The starting design was a nanobody against a bacterial DUF1653 domain-containing protein. It ran its CDR3 loop along an edge strand of the target and gathered side chains around a short helix.

Target sequence: MPGTVLAVDQTDTETLAVVPGRYRHFKGGYYDVLGTAEDSETSAMLVIYRRSGETAMWARPVGMFLETVVLNGSRVPRFRPVDA

Starting nanobody: QVQLQESGGGLVQAGGSLRLSCAASGRTDSINQMGWFRKAPGKEREFVAAINAKTGGAYYADSVKGRFAFSRDNAKNTVYLQMNSLKPEDTAVYYCVALTRNSGSGRYILNAFYWGQGTQVTVSS

In silico complex, binder last:
Amino acid sequence: MPGTVLAVDQTDTETLAVVPGRYRHFKGGYYDVLGTAEDSETSAMLVIYRRSGETAMWARPVGMFLETVVLNGSRVPRFRPVDA
Amino acid sequence: QVQLQESGGGLVQAGGSLRLSCAASGRTDSINQMGWFRKAPGKEREFVAAINAKTGGAYYADSVKGRFAFSRDNAKNTVYLQMNSLKPEDTAVYYCVALTRNSGSGRYILNAFYWGQGTQVTVSS
């Protein structure tokens, strides 16, 4: 039995926390989250987003989208929601 | 396809309690998660609490853990947010939110977000 269907069960719990809207990446760029999608084969949840002002879309597992990263010795969100 | 009707907001003294309600109607069988966000003037929208309909697990923002409790009445397609030990910083418009799974074929199936109209909660000192 696979011991870690890693992202599916844990990361999908908090999918509602990823609201559509504008986010600031920790490296300084802005992105727009369009929504989330389910991978019908694995049940994993993905964030669908793009760089603000562009049409190309990107996908990232919800858990990875919500991660913190270390920046200058401090933990900060990889993506921080901002007011539009 | 999904409509959300909030109620229960109002004015309350610090330390008091309120219970928010959100009744869902329409394609409620498609709801995967339900929850609450809030928006205070000059602040970002903030996730408050949600429940995953498939697992039954509730999860909360750190700022409200231990004070707010999420519950659900399946017979009425209604969720509740019991807000205890309210503080002035809890003042906000509270929005019911639903995440639904669209029907369809293919590998990646888009979710849809539905928002209620919001209900004002004001906590006076």

Residues are numbered sequentially along each chain, with no antibody scheme. Every structure here is a computed model, and every binding outcome is a prediction drawn from those models.

The binder's Q33, F37, A50, V97, L99 and F113 surrounded the target's helical L16. CDR3 paired backbone to backbone with target T36, E38 and S40, while its R101 and R107 formed salt bridges to the acidic stretch of E38, D39 and E41. This design was the first baseline, the best so far against which each mutant was compared.

With the binder mutations I109T and L110V, the modelled interface was plausibly less stable. T109 kept the backbone bond to target E38 but lost isoleucine's packing on S40, and V110, like leucine, only grazed the target. The lost packing may have mattered, though the mutations were not tested separately.

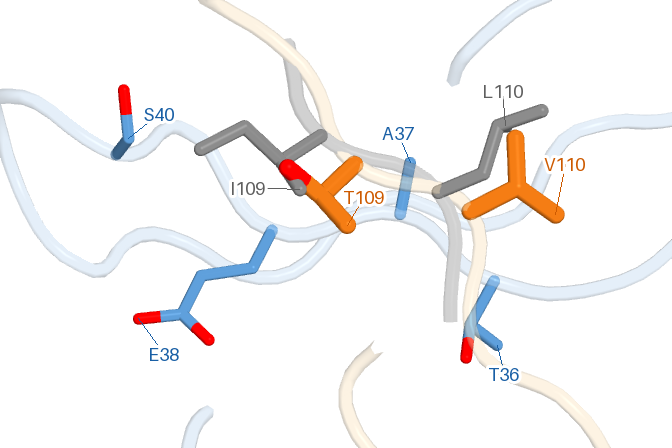
I109T and L110V near target T36, A37, E38 and S40, with old side chains gray, new ones orange and target residues blue. Here and below, any dashes link polar atoms that lie close in one sampled model; the text goes by what most predictions agree on, which may be fewer bonds.

Swapping in F113Y gave a stronger predicted binder and a new baseline. The ring still lay against target L16, V18 and P20, and now reached V19. Tyrosine also hydrogen-bonded to T36 and the backbone of V18, suggesting that this greasy patch has polar partners that phenylalanine left unused.

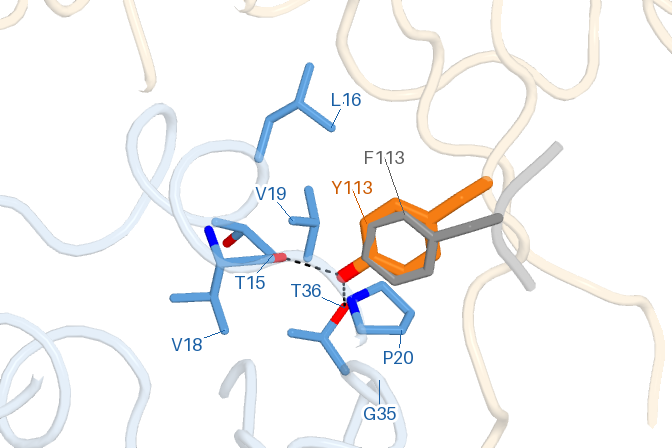
F113Y among target L16, V18, V19, P20 and T36.

The mutant carrying L110R and Y113Q fell far short of the baseline in predicted binding. It could not be placed reliably on the target, so its contacts are unknown. Losing the ring at 113 is a plausible cause, but the new charge at 110 could also have contributed.

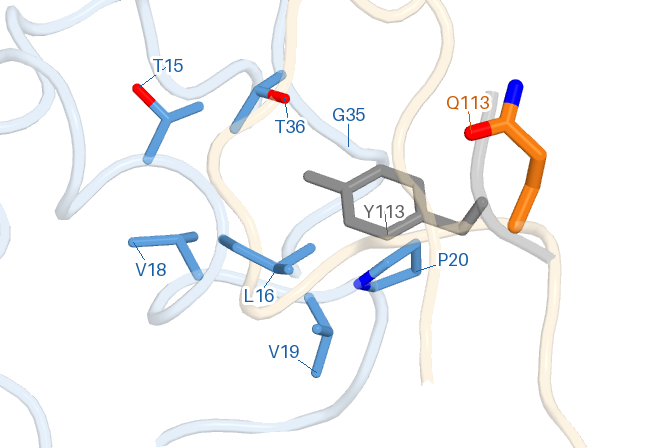
Y113Q laid onto the earlier design's pose, near target L16, V18, P20 and T36.

After R101E, the predicted interface was about as stable as before, and the baseline stood. A salt bridge to target E38 gave way to like charges side by side, while the binder's K39 gained a bridge to target D83. That may have compensated, or the original bridge may have been worth little.

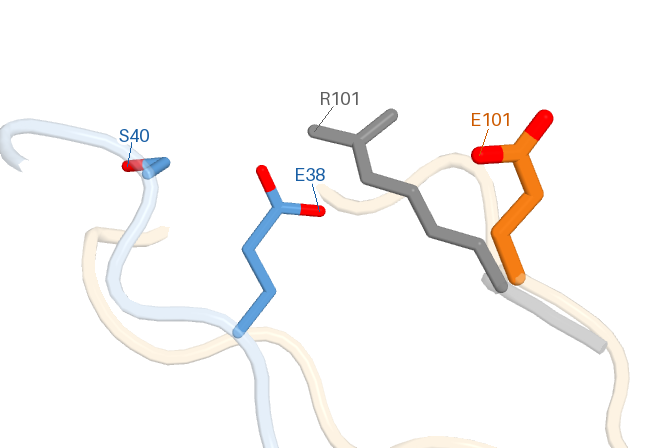
R101E beside target E38 and S40.

R107T also left the binder with about the baseline's predicted affinity, and was not kept. Arginine had bridged to target D39 and E41 and bonded to S40 through its backbone, whereas threonine made no lasting contact. The binder's L110 picked up packing on target L34 and I48, perhaps offsetting the loss.

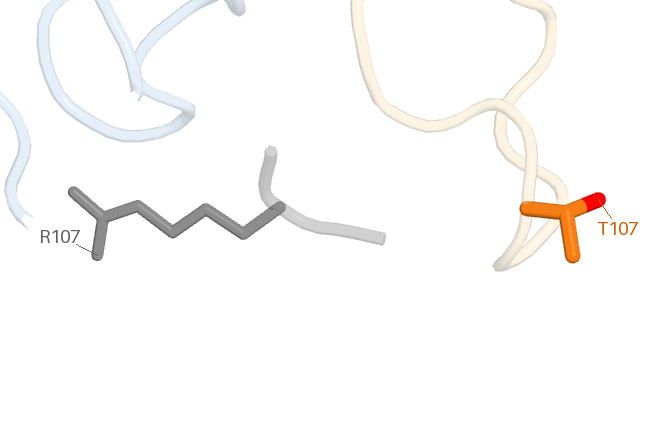
R107T with the old binder laid onto the new pose, and no target residue close enough to draw.

The A50F mutant was predicted to underperform the baseline. Alanine had touched target L16, and phenylalanine extended to T13 and E14 as well. However, the binder's F47, Y59 and Y113 each lost some packing, as though the larger ring had crowded its neighbours.

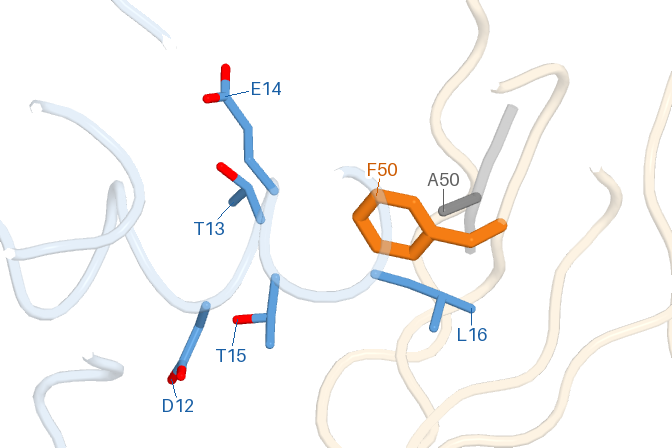
A50F against target T13, E14 and L16.

With L99G and N111S, the computed interface was far less stable. Glycine gave up leucine's packing on target T15 and L16, while serine kept the hydrogen bonds to T36 but no longer packed on it. Stripping hydrophobic cover from the helix is a likely cause, though the pair leaves the blame uncertain.

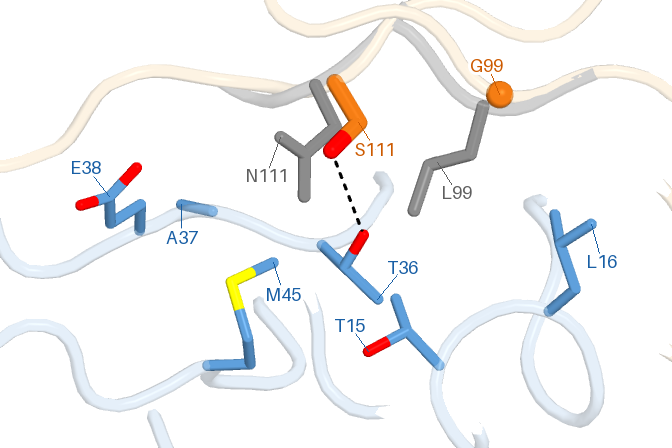
L99G and N111S near target T15, L16 and T36.

Swapping in Y113H left predicted binding about level, so tyrosine stayed. Histidine lost most of tyrosine's contacts but packed on target V19 and hydrogen-bonded to the backbone of L16. A ring able to donate a hydrogen bond may be what this spot needs.

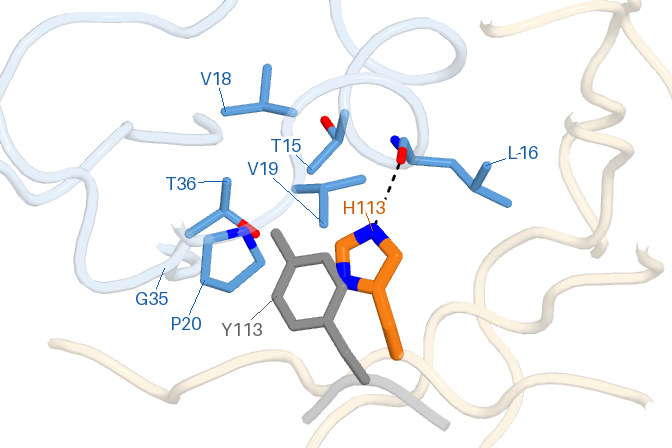
Y113H near target L16, V18, V19 and P20.

The binder carrying Y113D trailed the baseline badly in predicted binding. No dependable model of its complex emerged. Aspartate has no ring to lay against target L16, V19 and P20, and burying its charge there would probably be costly.

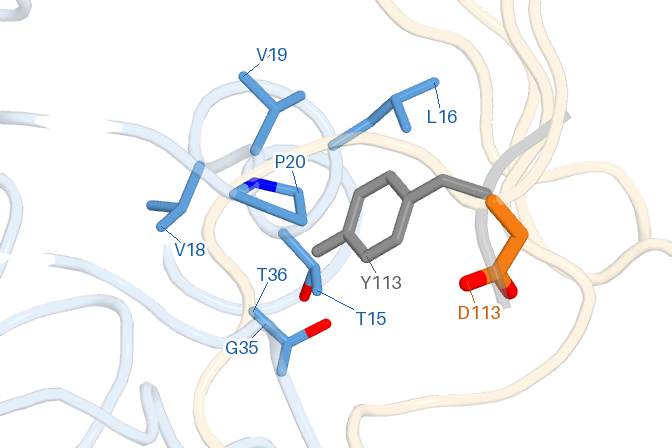
Y113D laid onto the earlier design's pose, near target L16, V19 and P20.

After V97F, the interface was predicted to be much less stable. Valine had rested on target L16, but phenylalanine met A17 instead, and the binder's Q33 lost its bonds to the backbone of D12 and L16. The extra bulk probably nudged the helix out of its seat.

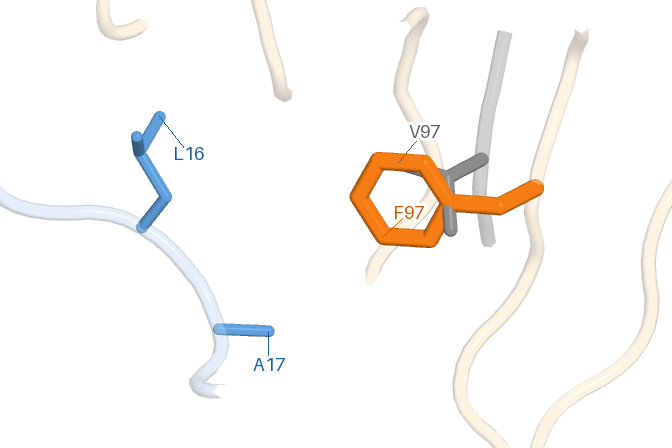
V97F beside target L16 and A17.

Putting G35T and L110M into the binder weakened its predicted binding. M110 gained packing on the target's G35 and I48, but the binder's T35 lost glycine's faint contact with L16, and Q33 again lost its backbone bonds. Threonine may have disturbed the fit around the helix, although neither mutation was tried alone.

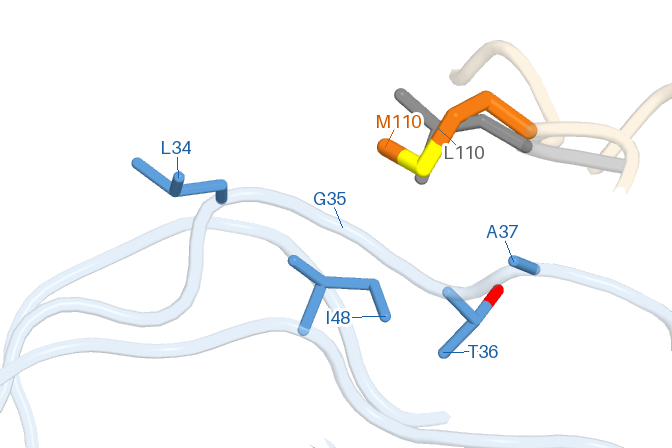
L110M near target L34, G35 and I48.

The mutant with N32Y and I109V outperformed the baseline in predicted binding and replaced it. Asparagine had only brushed target M45, whereas tyrosine packed on V8, D12 and M45 and hydrogen-bonded to D12. The binder's Q33 and N52 also gained bonds to D12, while V109 made less contact than isoleucine. The contacts point toward Y32, but the credit belongs to the pair.

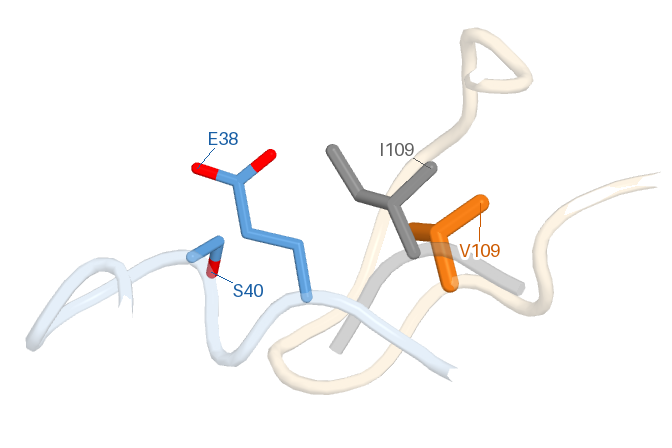
I109V beside target E38 and S40.

With L99Y, the modelled interface became far less stable. Leucine had packed on target T15, and tyrosine added L16 and T36, including a hydrogen bond to T36. Meanwhile, the binder's Y32 and Q33 lost contacts with D12, so the ring may have made room for itself at their expense.

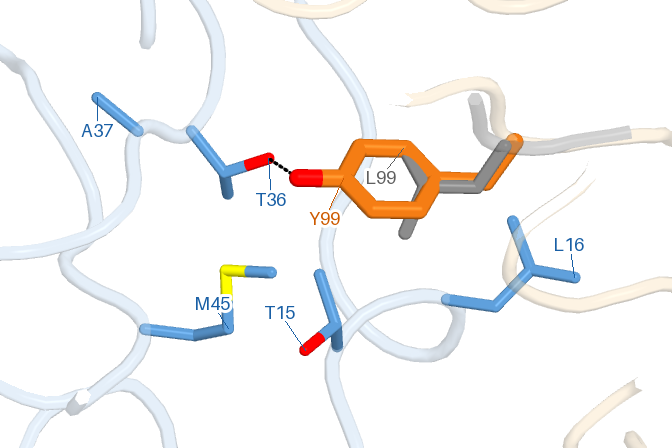
L99Y among target T15, L16 and T36.

Swapping in L99I produced a weaker predicted binder. Isoleucine touched target L16 as well as T15, but the binder's Q33 and N52 each lost a bond to D12. Since isoleucine is the same size as leucine, shape seems to matter here too.

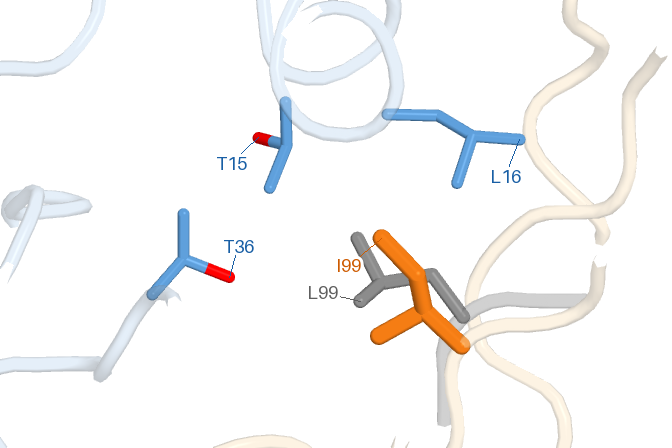
L99I near target T15, L16 and T36.

The Q33H mutant was predicted to bind far less well than the baseline. Glutamine had hydrogen-bonded to target D12 and the backbone of L16, while histidine merely packed on T15 and L16. The binder's Y32 and N52 lost their hold on D12 too. A rigid ring probably could not reproduce the reach of the flexible amide.

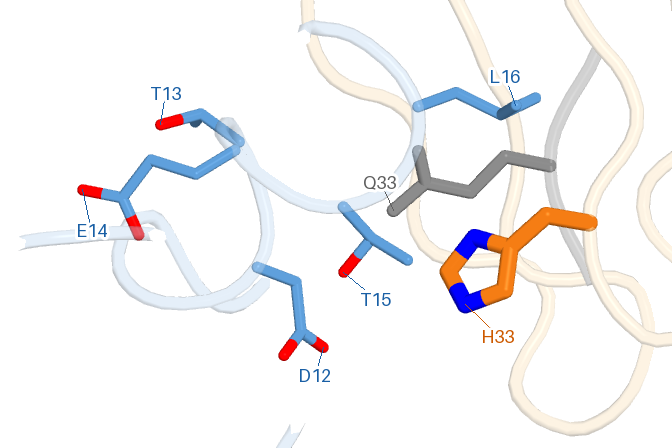
Q33H beside target D12, T13, T15 and L16.

After N111Y, the computed interface was plausibly more stable, and this became the baseline. Tyrosine kept the backbone pairing with target T36 and traded asparagine's other contacts there for packing on E38 and M45 and a hydrogen bond to E38. The binder's Y32 shifted from D12 to T15. Covering the hydrophobic M45 while satisfying an acid may explain the gain.

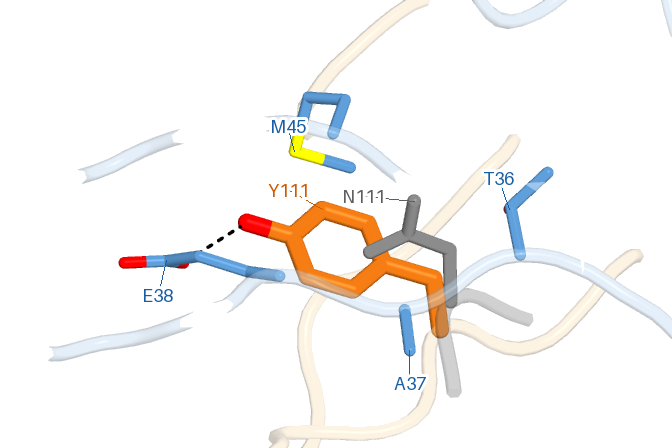
N111Y among target T36, E38 and M45.

Swapping in Q33M left a far weaker predicted binder. Methionine packed on target D12 and L16 but could not replace glutamine's hydrogen bonds to the backbone of T13 and L16. As with histidine, packing alone appeared to be a poor substitute.

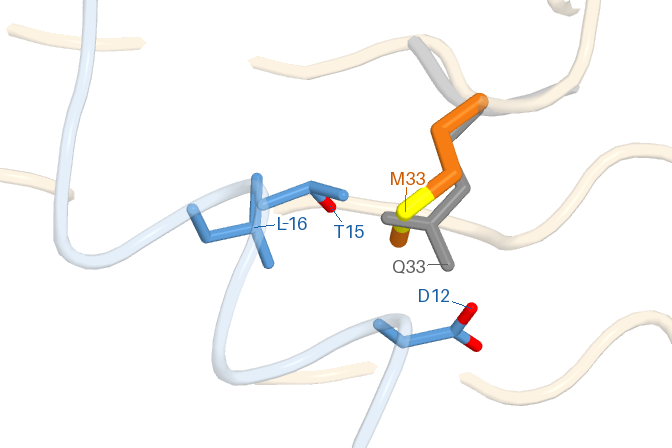
Q33M near target D12, T15 and L16, with the old binder laid onto the new pose.

The best design overall carried N32Y, I109V, N111Y and F113Y. It had a confidently modelled interface and was predicted to bind far better than the starting nanobody.

Final sequence: QVQLQESGGGLVQAGGSLRLSCAASGRTDSIYQMGWFRKAPGKEREFVAAINAKTGGAYYADSVKGRFAFSRDNAKNTVYLQMNSLKPEDTAVYYCVALTRNSGSGRYVLYAYYWGQGTQVTVSS

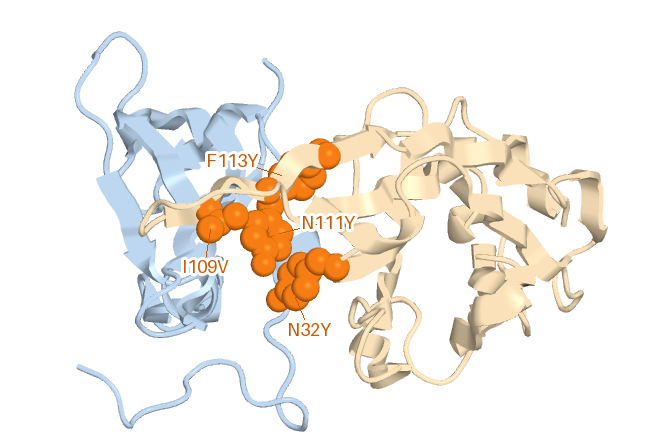
The final complex, with the target pale blue, the binder pale orange and side chains that differ from the start as orange spheres.

The predictions favor a binder that fits closely around the target's L16. That means glutamine at binder position 33 to bond to the target's backbone, leucine at 99, and the small A50 and V97, where phenylalanine was unwelcome. They also favor rings that can hydrogen-bond: tyrosine or histidine at 113 beside target V19, tyrosine at 111 over E38 and M45, and probably tyrosine at 32, which was only tested together with I109V.

CDR3's backbone pairing with the target strand persisted in the best design, while the arginines at 101 and 107 could each be replaced at little predicted cost. The changes to avoid are an acid at 113, loss of the amide at 33, and added bulk around the helix that gains contacts of its own while costing its neighbours theirs.